# Fitting a minibinder to a Hoeflea thioesterase

An arginine stands out on one strand of this site, offering a positive charge and a long stem to pack against. Nearby lie a leucine-rich helix and a strand ending in aspartate and tyrosine. The target is a thioesterase from Hoeflea sp., possibly a single domain, and the binder is a 78-residue minibinder. Nothing here was tested at the bench: structures and effects on binding are all computed.

Target sequence: MQDDLSLLTLPRSELIVSEDWIDDNRHMNAAYYTVAVKDPALLAHDSWDYGRDFRRRSNQSNFVYNAQVVYLRELLLGDRLAVTTLLKETDGKRIRLLFEIYNADQDYLAALVQYLVIHVDLGPPPRAVNMPDPLAARLRRVQAAHAGYPLPPEADRLLAMPLKPR

Starting binder: MGRQLKRIMGQLALFMRVFIKEYGKEFFKEFLKDPESKKVFDELIKAMKDKNPDYSKPEKLLEKLEKLAVEFIKEKRK

This is the structural model for those sequences.
Amino acid sequence: MQDDLSLLTLPRSELIVSEDWIDDNRHMNAAYYTVAVKDPALLAHDSWDYGRDFRRRSNQSNFVYNAQVVYLRELLLGDRLAVTTLLKETDGKRIRLLFEIYNADQDYLAALVQYLVIHVDLGPPPRAVNMPDPLAARLRRVQAAHAGYPLPPEADRLLAMPLKPR
Amino acid sequence: MGRQLKRIMGQLALFMRVFIKEYGKEFFKEFLKDPESKKVFDELIKAMKDKNPDYSKPEKLLEKLEKLAVEFIKEKRK
Repeated sequence: MQDDLSLLTLPRSELIVSEDWIDDNRHMNAAYYTVAVKDPALLAHDSWDYGRDFRRRSNQSNFVYNAQVVYLRELLLGDRLAVTTLLKETDGKRIRLLFEIYNADQDYLAALVQYLVIHVDLGPPPRAVNMPDPLAARLRRVQAAHAGYPLPPEADRLLAMPLKPR
Repeated sequence: MGRQLKRIMGQLALFMRVFIKEYGKEFFKEFLKDPESKKVFDELIKAMKDKNPDYSKPEKLLEKLEKLAVEFIKEKRK
């Protein structure tokens, strides 16, 4: 980490909706929104020194164990996307990431993707472990800096139909 | 204000807050006195006030401002 400004600001990416992501109706298929955040996630992890170089030097990494996608508006072939990545929570073992996917040329939020991610020692065998203290401290600083960024209200949307369970 | 401009404004506010917290308010004022930094900042503010926004323009200006800030910090805080 060479400076705190690069560590603590929001990672941002631009992408183009590719032909591989489109169904027969020329809309981005629901399955590809997690593909679309793959490179944004890699960029964010690299900016936190929690990416490929970290994995190589430590034999530790992180695995996604839960995902939520909120689909707000369709995206079409060739649309330019602006993706913002936030570290929303961390507890020294886990992190919650939020990706905002905007149409870069129009005034709408297209989707939100959230991941729950757990820190692992790759072993073998892989096992979930607490983060080393320097990493945990670094990610807490990132989370604290990002906490001032307002969440879109759709981030609180539950995957539920509000009917009483039996 | 539209969702894109709210997003960009939030990102600018976060950038300023982080800069000031980590390096101090006086250092931030010094950064904005640099002619290129001031020009980019003023253009960003103007672009965010545009009633017919090209959303990519303020996004790119913010990215440039952030890069200028990193360079300024490296040069002055070595």

Every change is made in the binder, and each variant is built on the running best and compared with it.

## 1. Y23K and A69Y

Is Y23K with A69Y harmful or helpful?

Prediction: Very harmful, apparently. Binder Y23, on helix 1, hydrogen-bonds to the backbone of target D4, while A69, on helix 4, grazes target L5. The variant has no reliable pose. Losing the tyrosine or crowding L5 could be responsible, and the starting design stays.

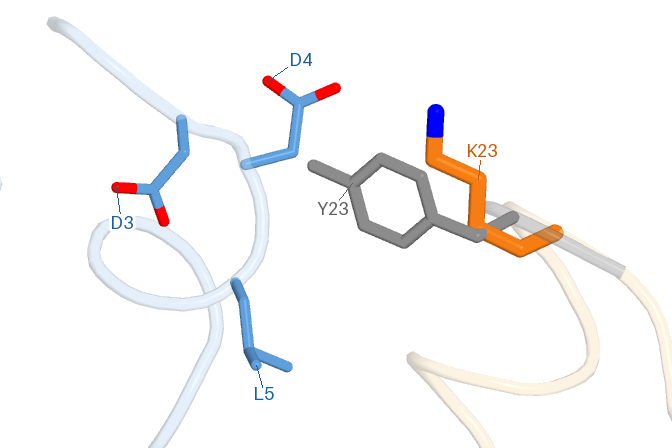
Y23K laid onto the earlier pose, with the old side chain gray, the new one orange, and target D3, D4 and L5 blue. Dashes in these pictures mark polar contacts in a single prediction; a bond that most other predictions lack is treated as absent in the text.

## 2. F15W

Does F15W hurt or help binding to the target?

Prediction: It hurts badly. Binder F15, on helix 1, rests against target L5 and T9. With tryptophan, no convincing complex forms, which suggests a snug fit that the larger ring cannot reproduce. F15 stays.

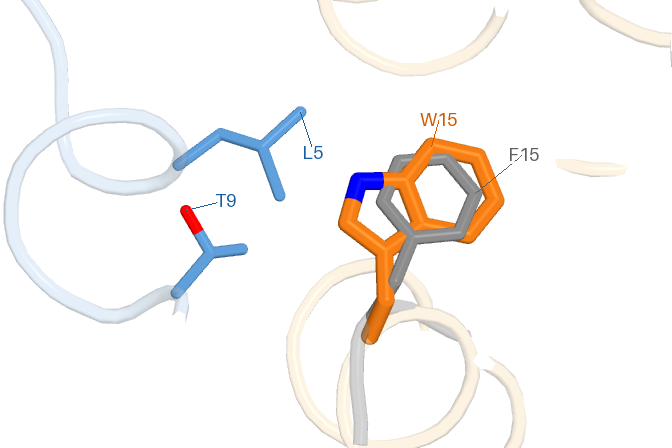
F15W laid onto the earlier pose, beside target L5 and T9.

## 3. L14F and F15I

Is binding preserved in the L14F, F15I variant?

Prediction: No, it is greatly reduced. Binder L14 lies against target T9 and L10, next to F15. Both replacements are hydrophobic, yet the binder finds no dependable placement. Shape probably matters as well as greasiness, though neither change can be blamed alone. Both are dropped.

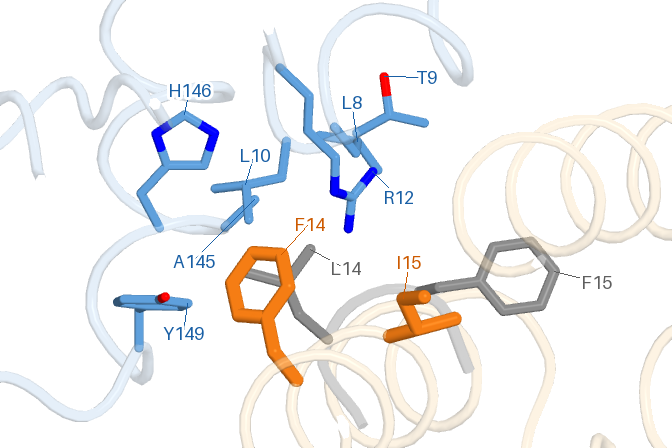
L14F and F15I near target L8, T9, L10 and H146.

## 4. Y55F

Is the Y55F variant an improvement on the running best?

Prediction: No, roughly equal. Binder Y55, on helix 4, leans on target D105, Q106 and D107. Phenylalanine keeps the contacts with Q106 and D107, so the hydroxyl seems dispensable at this stage. Binder E59 also ends up near the like-charged target E14. The change is not kept.

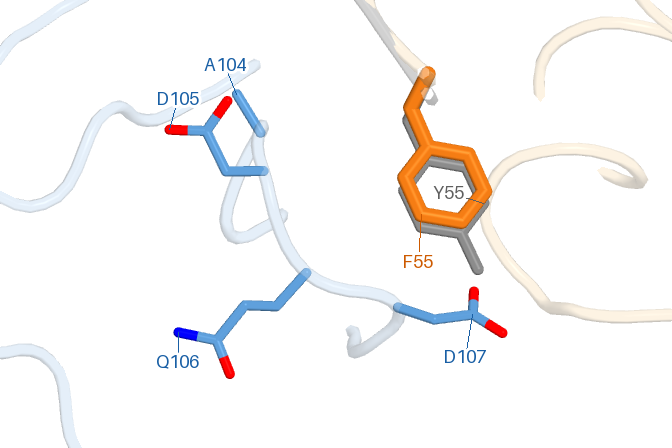
Y55F beside target A104, D105, Q106 and D107.

## 5. Q11D and Y55K

What do Q11D and Y55K do to binding?

Prediction: They impair it severely. Binder Q11, on helix 1, hydrogen-bonds to target R12 and T84. Aspartate might seem a natural partner for arginine, but it is shorter and cannot donate hydrogen bonds, while lysine removes the ring at 55. No trustworthy pose emerges to separate these effects, and both changes are discarded.

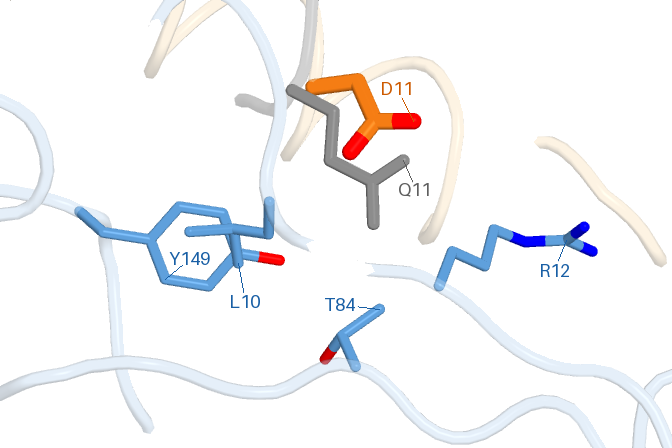
Q11D near target L10, R12, T84 and Y149.

## 6. R17I

Is R17I harmful or helpful?

Prediction: Harmful, apparently. Binder R17 reaches from helix 1 to lie against target G148. Isoleucine makes no lasting target contact, and binder Y23 loses its hydrogen bond to target D4. The shorter, branched side chain probably cannot span the gap, so R17 stays.

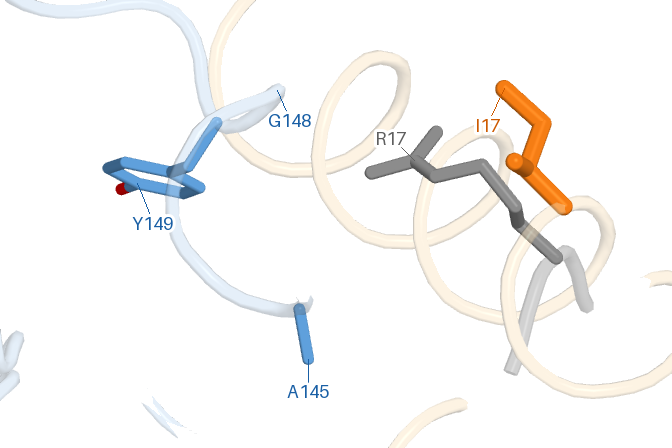
R17I opposite target A145, G148 and Y149.

## 7. F15S, Y23V and L62V

Do F15S, Y23V and L62V together hurt or help binding?

Prediction: They hurt a great deal. All three shrink side chains that meet the target: F15 at L5 and T9, Y23 at D4, and L62, on helix 4, at R12. The complex cannot be modelled with confidence. Lost packing is a plausible cause, and none is kept.

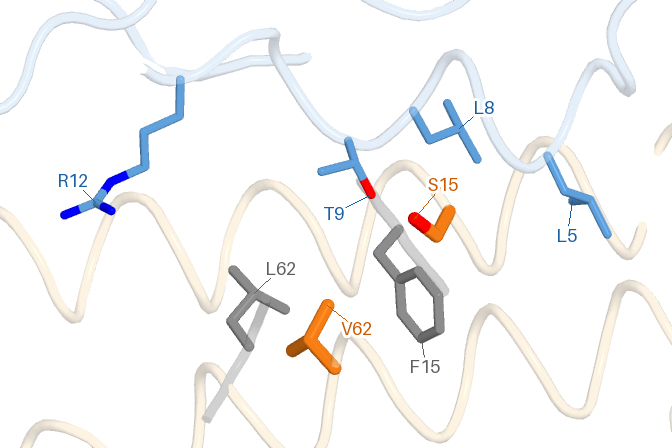
F15S and L62V with target L5, L8, T9 and R12.

## 8. A69G

Is binding preserved in the A69G variant?

Prediction: Yes, essentially preserved. Like alanine, glycine only brushes target L5. Binder V70 gains contact with L5, while binder E59 sits near the like-charged target E14. The methyl group appears to contribute little, but removing it brings no advantage, so A69 stays.

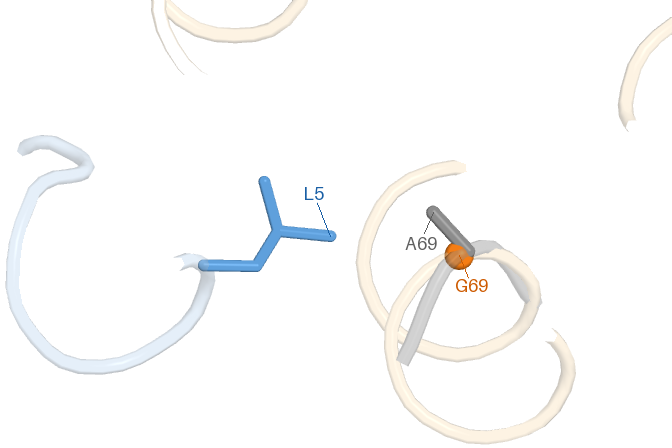
A69G beside target L5.

## 9. R3K and Q4N

Does the R3K, Q4N variant improve on the running best?

Prediction: Yes, an improvement. At the start of helix 1, binder R3 touches target L109 and forms a salt bridge with E154. Lysine gives these up to lie against Y102, D107 and Y108.

Binder Q4 touches target Y102 and hydrogen-bonds to the backbones of N103 and Q106. The shorter asparagine bonds to those of N103 and A104 and rests on A104. Both positions keep their backbone hydrogen bonds with D107.

Although binder Q11 loses its bond to target R12, and Y55 its contact with Q106, this end of the helix may sit better overall. The pair shares the credit and enters the running best.

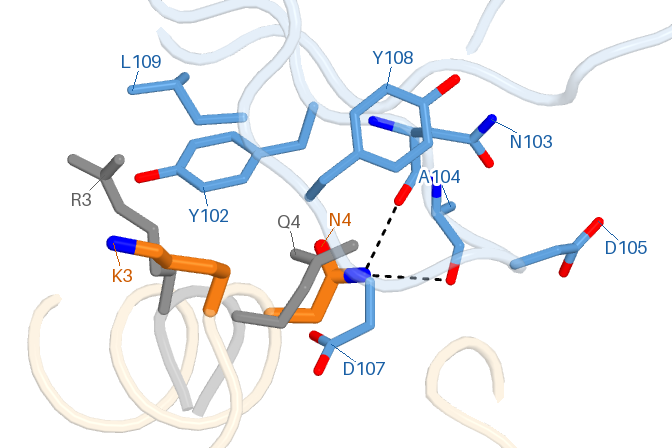
R3K and Q4N with target Y102, N103, A104, D107 and Y108.

## 10. R7W

What does R7W do to binding?

Prediction: It sharply impairs binding. Binder R7, on helix 1, lies against target Y102, where a flexible, positive side chain can suit an aromatic ring. Tryptophan leaves no credible pose, perhaps because it is too broad and rigid. R7 stays.

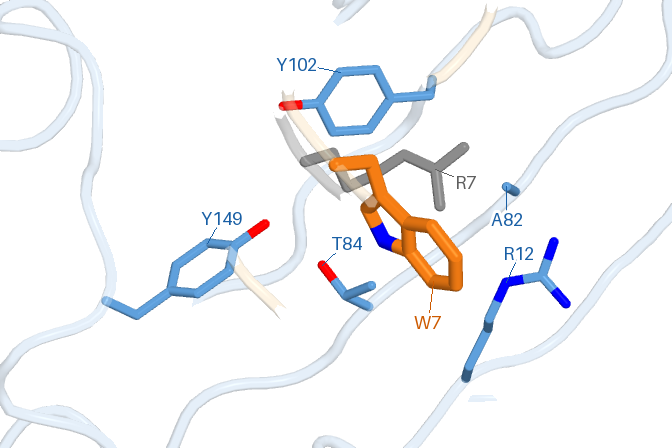
R7W near target R12, A82, T84 and Y102.

## 11. G2S

Is G2S harmful or helpful?

Prediction: Neither, apparently. Binder G2, in the loop before helix 1, hardly reaches target D107, whereas serine hydrogen-bonds to it. However, binder K3 loses contact with target Y108, N4 with A104, and V70 with D3. The gain and losses may cancel, and G2 stays.

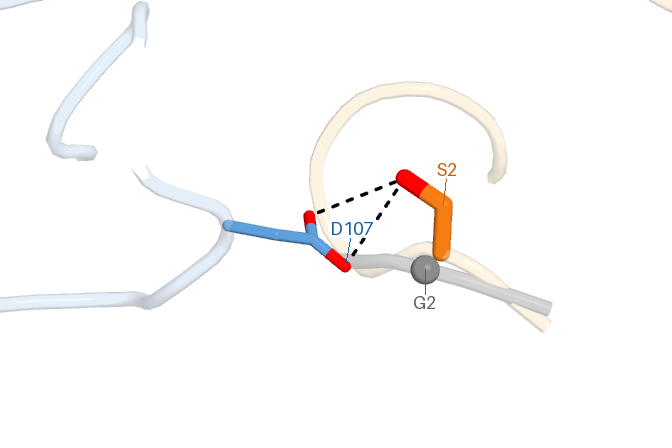
G2S beside target D107.

## 12. R17K and E22L

Do R17K and E22L hurt or help binding?

Prediction: They hurt considerably. Binder E22, on helix 1, touches target L8 and forms a salt bridge with R141, but also sits near the negative D4. Leucine removes both attraction and repulsion, while lysine shortens the side chain facing target G148. With no reliable pose, this variant cannot show which change matters. Both are dropped.

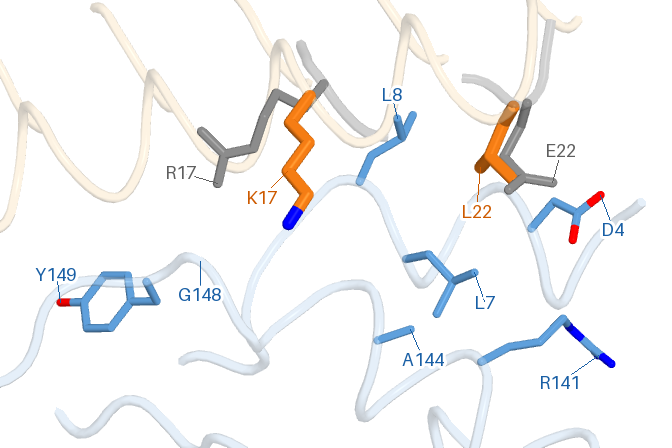
R17K and E22L near target D4, L8, R141 and G148.

## 13. E59D

Is binding preserved in the E59D variant?

Prediction: Preserved and improved. Binder E59, on helix 4, only skims target R12 and A82. Aspartate does likewise and also brushes R80, while binder N4 loses its hold on target A104. A shorter acid may fit better near these arginines, but the contacts do not explain the gain. D59 joins the running best.

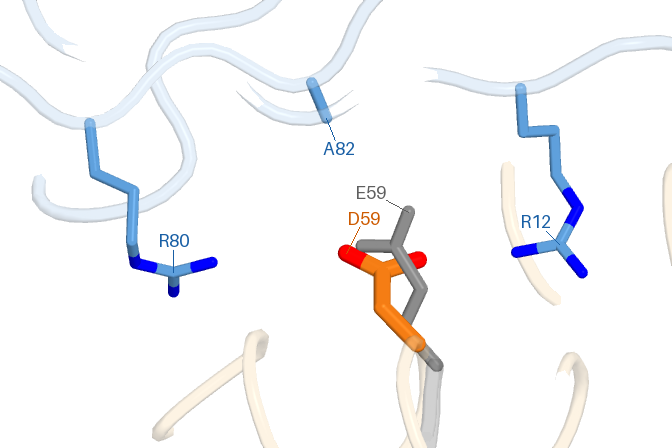
E59D with target R12, R80 and A82.

## 14. N4V and L14W

Is the N4V, L14W variant a step up from the running best?

Prediction: No, a large step backward. Valine keeps a backbone hydrogen bond with target D107 but loses asparagine's other bonds to D107 and N103. Tryptophan retains leucine's contacts with target T9 and L10, extends to A145, H146 and Y149, and bonds to the A145 backbone.

Binder Q11 gains hydrogen bonds to target R12 and Y149, but K3 leaves Y102 and F15 leaves L5. The new contacts may come at the expense of more valuable ones. Neither change is kept.

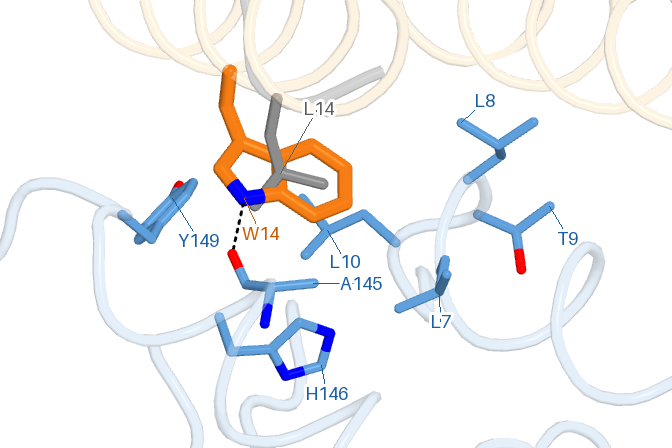
L14W among target T9, L10, A145, H146 and Y149.

## 15. K3P, Q11S and E63S

What do K3P, Q11S and E63S do to binding?

Prediction: They enhance it. Proline, often comfortable at the start of a helix, keeps lysine's packing against target Y102, D107 and Y108 without the backbone hydrogen bond. Serine at 11 gives up glutamine's bond to target T84 and only grazes L10, R12 and Y149. On helix 4, E63 scarcely meets target R12, whereas S63 hydrogen-bonds to it.

Binder D59 now forms a salt bridge with R12, S56 bonds to target E14, and V70 touches target L5. Smaller side chains may let helix 4 settle closer, though no single change can be credited. All three are carried forward.

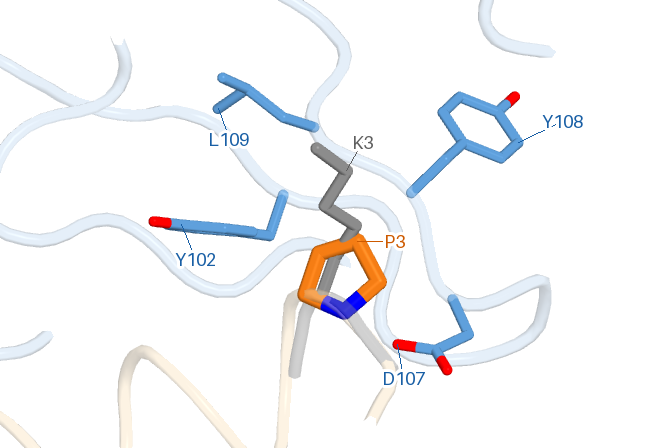
K3P against target Y102, D107, Y108 and L109.

## 16. E22L and L62F

Is E22L with L62F harmful or helpful?

Prediction: Neither, apparently. Binder L22 trades the salt bridge with target R141, and the repulsion from D4, for packing against D4, L5 and L8. F62 rests on target R12 as leucine does. Binder D59 loses a backbone hydrogen bond with R12, and V70 leaves L5. Neither change is kept.

Since E22L is tolerated here, suspicion in variant 12 shifts toward R17K, although the surrounding sequences differ.

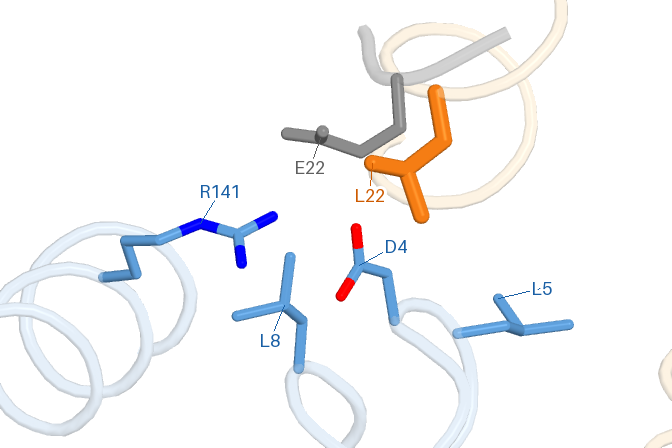
E22L with target D4, L5, L8 and R141.

## What this target wants

The best design is variant 15, which differs from the start by R3P, Q4N, Q11S, E59D and E63S. It is predicted to bind far better, with a confidently modelled interface.

Final binder: MGPNLKRIMGSLALFMRVFIKEYGKEFFKEFLKDPESKKVFDELIKAMKDKNPDYSKPDKLLSKLEKLAVEFIKEKRK

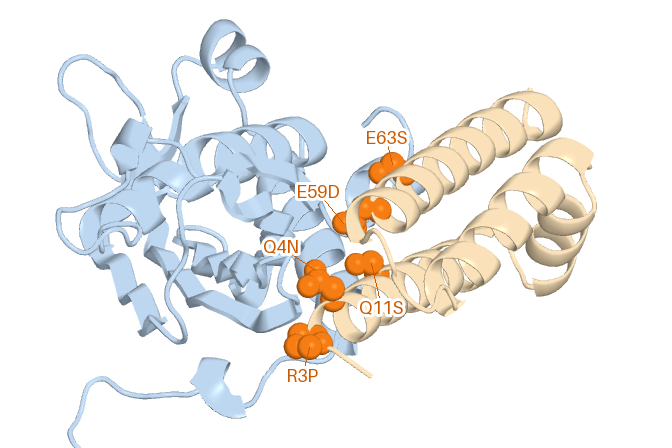
The final complex, with the target pale blue, the binder pale orange, and side chains that differ from the start as orange spheres.

The predictions favor a fitted hydrophobic face over target L5, L8 and T9, supplied by binder L14, F15, V18 and F19 and supported by V70 and I73. Every variant altering 14 or 15 fares much worse, so keep leucine and phenylalanine there.

Around target R12, they favor acids at binder 59 and 66, a hydrophobic side chain at 62, and serines at 11 and 63, the latter two tested only in combination. Near target Y102 and D107, they favor compact P3, hydrogen-bonding N4 and an aromatic ring at 55. Keep the long arginines at binder 7 and 17, which reach target Y102 and G148.

Avoid tryptophan at 7 or 15 and isoleucine at 17, and be wary of extra bulk at 14. Positions 2 and 22 appear more forgiving, and an added contact alone does not assure better predicted binding.